Variants of a minibinder against a bacterial dioxygenase

The target is a bacterial aromatic ring-hydroxylating dioxygenase subunit alpha.

Target sequence: MKHATQVALIREIFRAMDRGVPPLADHIACNDVSAYTSAARDARERDVLFRRHPLVVGFSSQVRAPGDFLTEDLTPVPVLVVRNAAGDLRAFVNICRHRGARVVEGCGSGAVRFTCPYHAWSYDTDGRLVTIPDDFGFEGLDRGRHGLIPLPVEEQHGLVWVSPEPRGSVRVGELLGGLGDDLEAYGIASFVHQETRVLRRRMNWKLVSDTFWEAYHLHVLHRKNVGPLFVRNLALFEAFGRCHRLIGVHRSIERLRALPEREWSLVPHATILMNLFPNTVLVMQSDHAEVYRIFPAPDGANESLTAVSLLVPEPGPRWARTMELLIGVVEQDLALGEGIQRSFESGAIAQVTYGRFEPALEHFHRTIREALAAAPGGDARPA

Starting binder sequence: DPFLDFLNSLDESDDEDTAQYEQFIDDHFDELYDGWLEEYKGGGINPLSLFDFVATSFLEYIAQ

The predicted pose of the binder on its target:
Amino acid sequence: MKHATQVALIREIFRAMDRGVPPLADHIACNDVSAYTSAARDARERDVLFRRHPLVVGFSSQVRAPGDFLTEDLTPVPVLVVRNAAGDLRAFVNICRHRGARVVEGCGSGAVRFTCPYHAWSYDTDGRLVTIPDDFGFEGLDRGRHGLIPLPVEEQHGLVWVSPEPRGSVRVGELLGGLGDDLEAYGIASFVHQETRVLRRRMNWKLVSDTFWEAYHLHVLHRKNVGPLFVRNLALFEAFGRCHRLIGVHRSIERLRALPEREWSLVPHATILMNLFPNTVLVMQSDHAEVYRIFPAPDGANESLTAVSLLVPEPGPRWARTMELLIGVVEQDLALGEGIQRSFESGAIAQVTYGRFEPALEHFHRTIREALAAAPGGDARPA
Amino acid sequence: DPFLDFLNSLDESDDEDTAQYEQFIDDHFDELYDGWLEEYKGGGINPLSLFDFVATSFLEYIAQ
Repeated sequence: MKHATQVALIREIFRAMDRGVPPLADHIACNDVSAYTSAARDARERDVLFRRHPLVVGFSSQVRAPGDFLTEDLTPVPVLVVRNAAGDLRAFVNICRHRGARVVEGCGSGAVRFTCPYHAWSYDTDGRLVTIPDDFGFEGLDRGRHGLIPLPVEEQHGLVWVSPEPRGSVRVGELLGGLGDDLEAYGIASFVHQETRVLRRRMNWKLVSDTFWEAYHLHVLHRKNVGPLFVRNLALFEAFGRCHRLIGVHRSIERLRALPEREWSLVPHATILMNLFPNTVLVMQSDHAEVYRIFPAPDGANESLTAVSLLVPEPGPRWARTMELLIGVVEQDLALGEGIQRSFESGAIAQVTYGRFEPALEHFHRTIREALAAAPGGDARPA
Repeated sequence: DPFLDFLNSLDESDDEDTAQYEQFIDDHFDELYDGWLEEYKGGGINPLSLFDFVATSFLEYIAQ
């Protein structure tokens, strides 16, 4: 975030604090409970958002050197990303062309080839089929047509985006718009992946995302831990196309009043949350970043998988404590969210209501509806 | 783990203990913040470590 932008935001924060009123949207908004419970909505979201939209699948620090690789299995299409021998980033469908086994699991370094664990068909770091054991049984096979299926890939700001659609595109600069300047200024590209934990919960994936899109619950749900360290119900929202930014304000921001504006810095006194559409929450803290990649679980609309990752300036054992604290706070939100899912499934209410200080929730759900309506395939409905 | 035990004990505490925790923060915030900055000047400046520091200080405050 540029310094002039930080100064402008801090001025807005002080105006809101002095008036005792947060920034307000023009109107209350609503959302249908069926967005969280409908099997048809779930199937359409999986197709449009998770098969046909670029997704964050990992981090540049995991694929820095030739032979470094990562895999992502939380996506409906399993993904392999590798830095090839020439130093170019490549992505593939992680499916062996023999009979469909995963070619490789996990993350690693120094790969010159990937050998499928089932029958040892092997692929080079460009996805070319290079070895078939007992190949006399495959005489006449066109090997040039049996490499791993390539996927579009782009790395930017320390993140790796992949299109699960082979004929799709990844245009990170267009996806992020002006939010890209903020990510550049945070210097996240120099951070290193420390740890990822996967959380499975009995709630729709959008209920997990919802917990990030307002400051209204902090002084109630988190009253016995971090809540009192924040300014009560104050957050600054800005839309960036289908992406958005939400700034949670720490009470320590009052200390800036004693400084000239040229010495102001926002990040030490704020938690900056970003929606990287559709399913990635990036949280910028003063000394680390948190990345939540939120997926529908295979089992149905009421189950979710969240990959929680730490990106840090330098890896080390001290981040284990940070991860424990982080998970402990997040689990309060998730436990409540599982109860909300059951309430929605009861059919007792048809709609939820967003207050005028909850514009990030309205934007999150509206941009999803717009993406679903715009998608080709005959199921698109007018917005 | 003393931090997780503290977090759990606050969740099970009555409203008076919660009000005392909030009041402790309100009364001592600048002192706590400065003390935290000094303790963590070698690294770990973030809201989670601030909570950890504040919670530890509160436990010492109520134990006297």

Every structure and binding outcome here is a computed prediction, and none comes from a measurement.

With glutamine in place of Phe3 and aspartate in place of Tyr33, how does the binder compare with the starting design?

Result: It is predicted to bind worse. In the binder's first helix, Phe3 rests against target Arg321 and Leu325, whereas glutamine only hydrogen-bonds to Arg321. In the second helix, aspartate loses Tyr33's contact with target Ser252 and forms a salt bridge to target Arg255, while binder Asp30 loses its own bridge to that arginine. Either mutation could be responsible, and neither is kept.

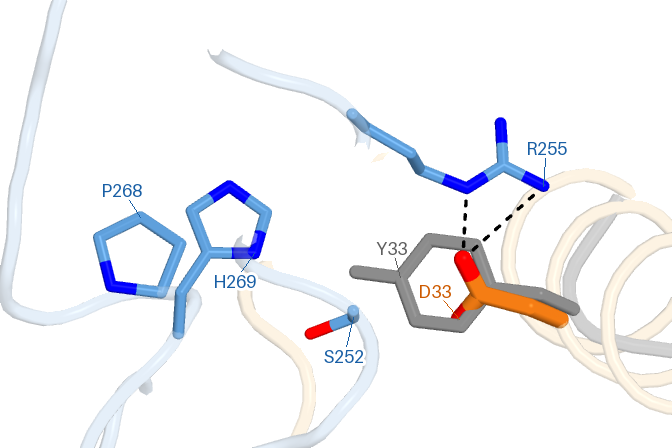
Aspartate in place of Tyr33, with the old side chain gray, the new one orange, and target Ser252, Arg255, Pro268 and His269 blue. In every panel, a dashed line is a polar contact in that particular model; a bond that most other predictions lack is treated as absent in the text.

What binding outcome is expected from tyrosine in place of the binder's Leu7?

Result: Likely comparable to the starting design. Leu7, in the first helix, lies against target Asn225, while tyrosine finds no lasting partner. That side-chain contact appears dispensable, but leucine stays.

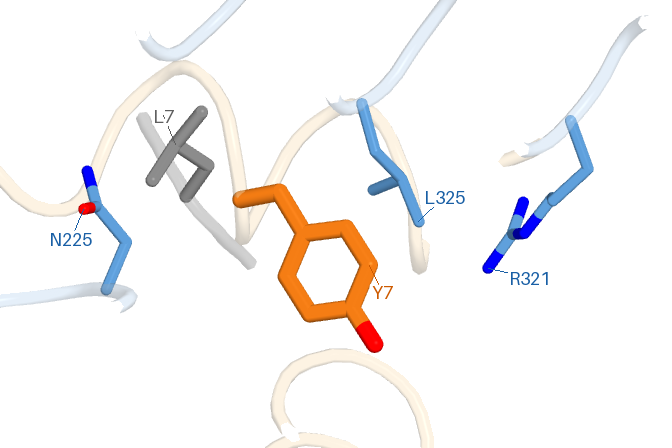
Tyrosine in place of Leu7, with target Asn225, Arg321 and Leu325.

Is a binder with aspartate in place of Tyr33 and isoleucine in place of Leu48 an upgrade or a downgrade?

Result: A large predicted downgrade. Tyr33 ordinarily meets target Ser252 and Arg255, and Leu48, in the third helix, meets target Leu325 and Leu326. The variant cannot be placed reliably on the target, so its contacts are unknown. Aspartate at position 33 is common to this setback and the earlier one, which casts suspicion on it without isolating it. Both mutations are dropped.

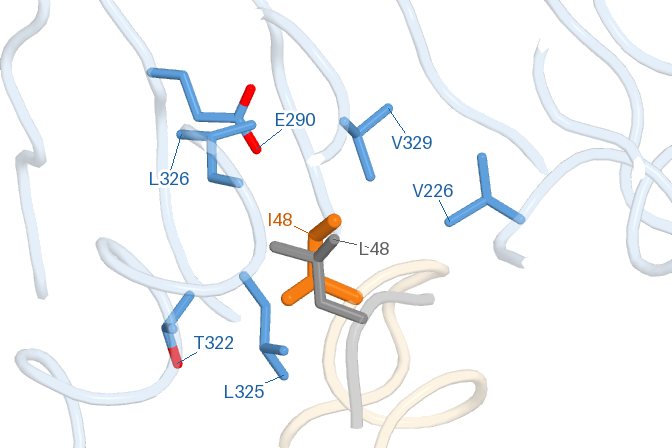
Isoleucine in place of Leu48, with target Val226, Glu290, Thr322, Leu325, Leu326 and Val329.

Is tyrosine in place of the binder's Asp1 affinity-enhancing, affinity-reducing or affinity-neutral?

Result: Affinity-neutral, as modelled. At the tip of the chain, a salt bridge to target Arg321 gives way to a glancing contact, while binder Ile25 gains contact with target Arg251. The terminal bridge seems to matter little. The mutation is not kept.

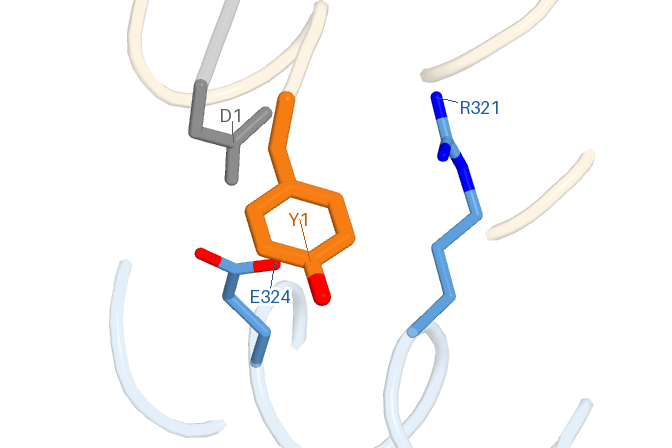
Tyrosine in place of Asp1, with target Arg321 and Glu324.

With histidine in place of Asn46, how does the binder compare with the best design so far?

Result: It is predicted to bind comparably. Asn46, in the loop before the third helix, hydrogen-bonds to target Asp287 and touches His288. Histidine gives up that bond and lies against target Gln285, His288 and Thr322, while neighbouring backbone hydrogen bonds rearrange. Gains and losses may cancel, and asparagine stays.

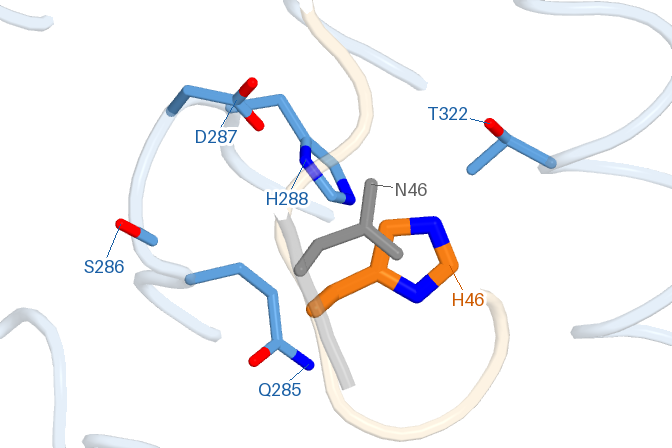
Histidine in place of Asn46, with target Gln285, Ser286, Asp287, His288 and Thr322.

What is the expected effect of glutamate in place of the binder's Phe29?

Result: Binding is likely impaired. The ring of Phe29, in the second helix, sits against target Arg251 and Ser252. No dependable arrangement emerges for the variant, so contacts cannot explain the loss. Possibly a flat, nonpolar ring covers this patch better than a flexible acid, even beside an arginine. The starting design remains the best so far.

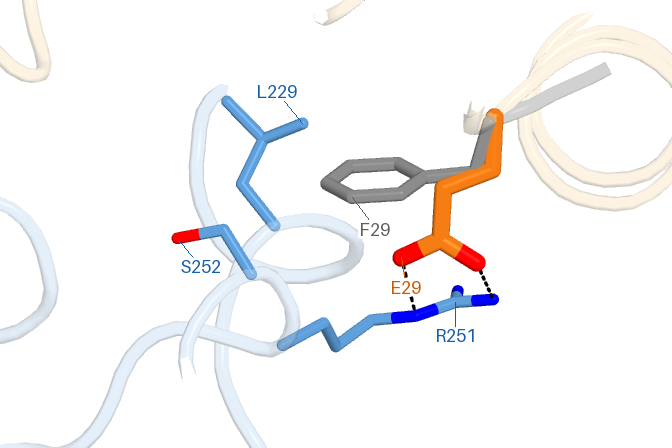
Glutamate in place of Phe29, with target Leu229, Arg251 and Ser252.

Is a binder with tryptophan in place of Leu48 and leucine in place of Phe51 an upgrade or a downgrade?

Result: A large predicted upgrade. Tryptophan keeps Leu48's contacts with target Leu325 and Leu326, reaches Thr322 and Val329, and hydrogen-bonds to Glu290. Its broad ring and NH group seem well suited to a greasy site that includes an acid. A turn along the third helix, leucine keeps Phe51's contact with target Asn225 and exchanges Val226 for Leu229. The mutations share the credit, and both enter the best design so far.

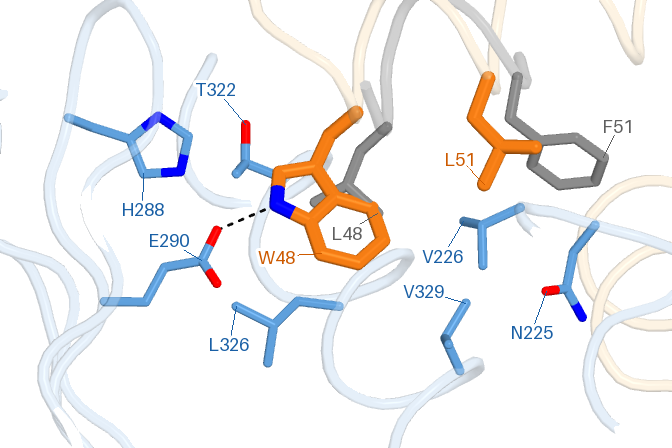
Tryptophan in place of Leu48 and leucine in place of Phe51, with target Asn225, Val226, His288, Glu290, Thr322, Leu326 and Val329.

Do isoleucine in place of Leu4 and glutamate in place of Asp11 enhance the binder's affinity, reduce it or leave it alone?

Result: The pair is computed to be affinity-neutral. In the first helix, Leu4 leans on target Glu324, whereas isoleucine only grazes Arg321. In the following loop, glutamate preserves Asp11's backbone hydrogen bond to target Lys224 and adds a hydrogen bond to Gln332. Surface bonds compete with water, which may limit their value. Neither mutation is kept.

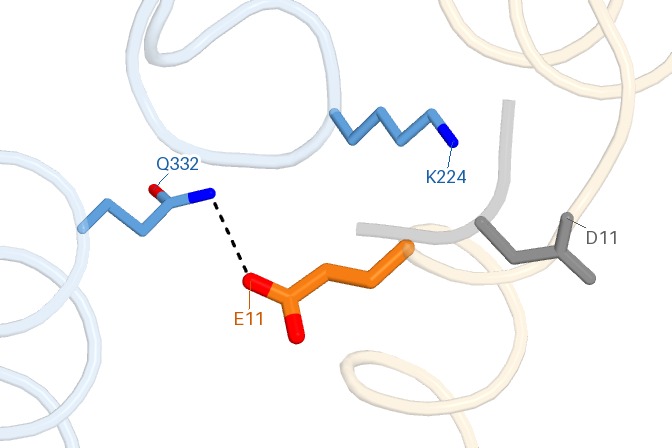
Glutamate in place of Asp11, with the earlier binder superimposed on the new pose, beside target Lys224 and Gln332.

With leucine in place of Ile45, how does the binder compare with the best design so far?

Result: It is predicted to bind comparably. Either loop residue makes a backbone hydrogen bond to target Ser286, an interaction that need not depend on the side chain. Isoleucine stays.

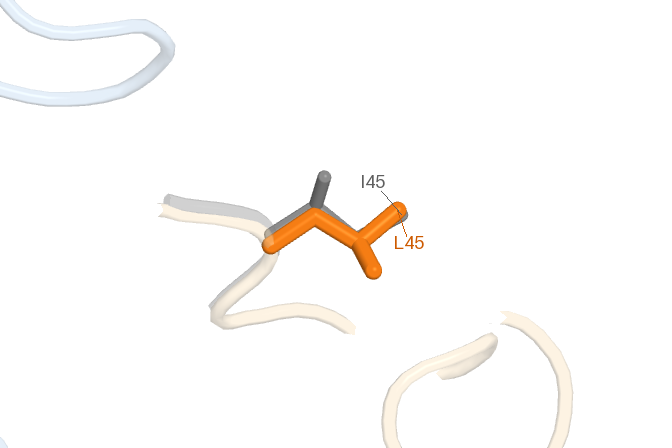
Leucine in place of Ile45, with no target residue near enough to draw.

What binding outcome is expected from isoleucine in place of the binder's Pro47?

Result: Likely improved. At the start of the third helix, proline touches target His250 and Gln285. Isoleucine retains His250 and trades polar Gln285 for the target's Leu229 and Phe230. Covering these hydrophobic side chains plausibly explains the gain, and the mutation is carried forward.

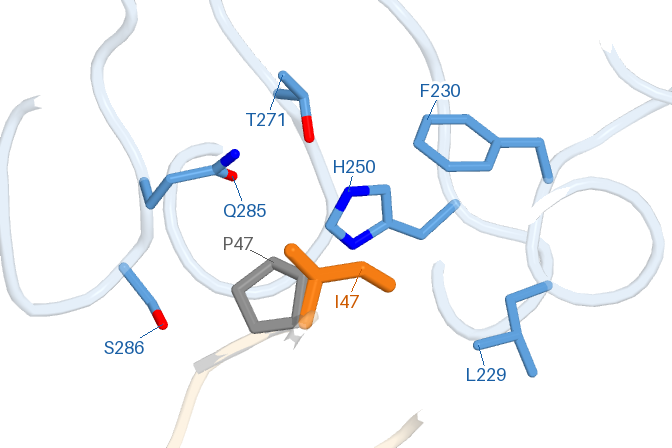
Isoleucine in place of Pro47, with target Leu229, Phe230, His250, Thr271, Gln285 and Ser286.

Is a binder with methionine in place of Leu4 and phenylalanine in place of Leu10 an upgrade or a downgrade?

Result: Neither; the prediction is a sideways move. Leu4 now only brushes target Arg321, Glu324 and Leu325, and methionine settles against Glu324. In the loop, phenylalanine meets target Gln332 just as Leu10 does. The side chains may gain little because their partners are polar. Both mutations are set aside.

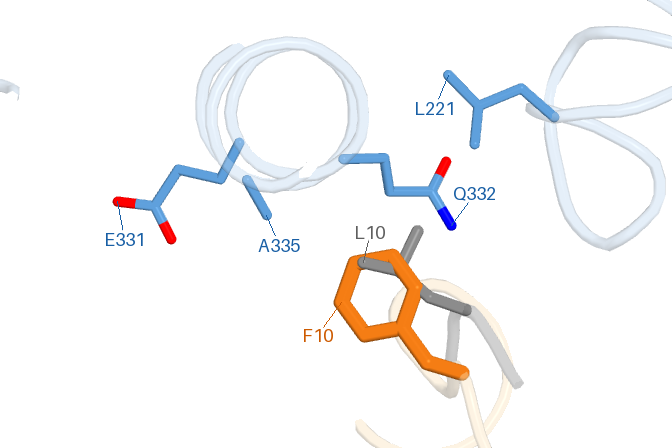
Phenylalanine in place of Leu10, with target Leu221, Glu331, Gln332 and Ala335.

Is glutamate in place of the binder's Asp17 affinity-enhancing, affinity-reducing or affinity-neutral?

Result: Predicted to be affinity-neutral. Neither acid makes a persistent target contact from this position in the second helix, and the charge is unchanged. Aspartate stays.

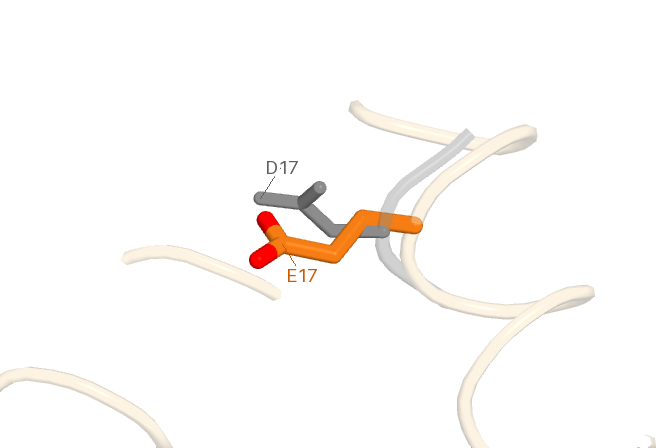
Glutamate in place of Asp17, with no target residue near enough to draw.

With valine in place of Phe3, how does the binder compare with the best design so far?

Result: It is predicted to bind better. Phe3 presses against target Arg321 and Leu325, while valine merely skims Arg321, so its own contacts do not explain the gain. Nearby, however, binder Leu4 gains contact with target Arg321, binder Phe6 meets target Lys224, and binder Leu7 forms a backbone hydrogen bond to target Gln332. A small nonpolar residue may let the first helix settle more favorably. Glutamine is also smaller than phenylalanine, but it is polar and appears only alongside another mutation. Valine is carried forward.

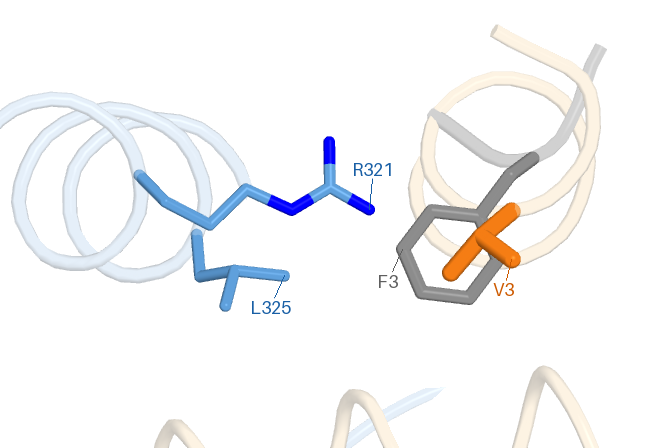
Valine in place of Phe3, with target Arg321 and Leu325.

What is the expected effect of arginine in place of the binder's Ile45?

Result: Binding is likely comparable. The backbone hydrogen bond to target Ser286 persists, though binder Asp14 loses a salt bridge to target Lys224. As with leucine, the side chain here seems to matter little, and the mutation is not kept.

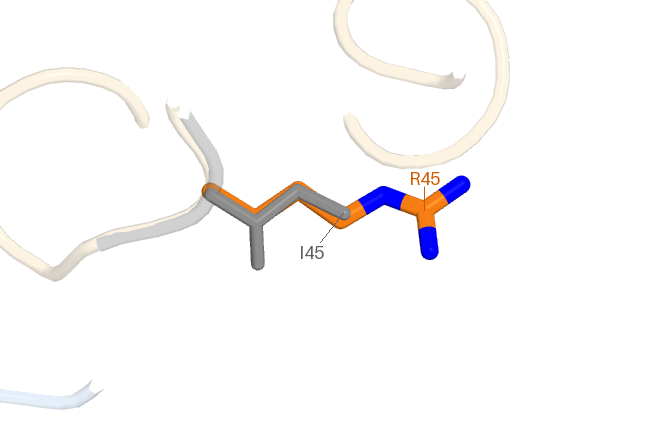
Arginine in place of Ile45, with no target residue near enough to draw.

The best design overall carries Val3, Ile47, Trp48 and Leu51, and is predicted to bind far better than the starting design.

Final binder sequence: DPVLDFLNSLDESDDEDTAQYEQFIDDHFDELYDGWLEEYKGGGINIWSLLDFVATSFLEYIAQ

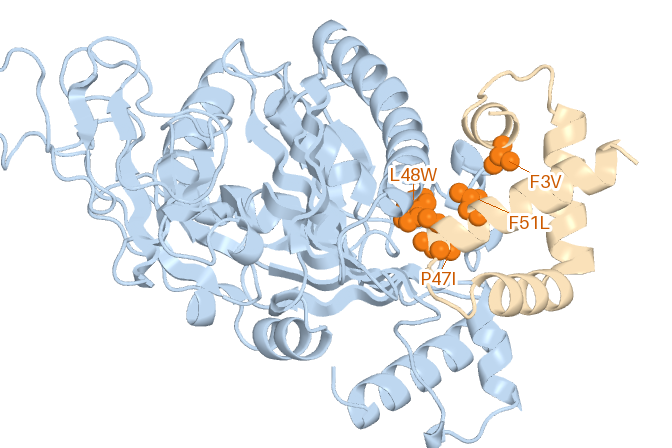
The whole final complex, with the target pale blue, the binder pale orange and the side chains that differ from the start as orange spheres.

The predictions favor a binder anchored by a hydrophobic face on its third helix. That means isoleucine at position 47 against target Leu229 and Phe230, and tryptophan at 48 paired with leucine at 51. The tryptophan spans target Leu325, Leu326 and Val329 while hydrogen-bonding to Glu290, and the leucine covers target Asn225, Val226 and Leu229.

On the second helix, they favor keeping the rings of Phe29 and, less certainly, Tyr33 beside target Arg251, Ser252 and Arg255. Binder Asp26, Asp30 and Asp34 form salt bridges to those arginines, though no variant tests them. On the first helix, valine is preferred to phenylalanine at position 3.

Position 45 appears to work through its backbone, and the mutations tried at binder positions 1, 4, 7, 10, 11, 17 and 46 make little predicted difference. The change to avoid is trading the second helix's rings at 29 or 33 for acids, however inviting the target's nearby positive charges look.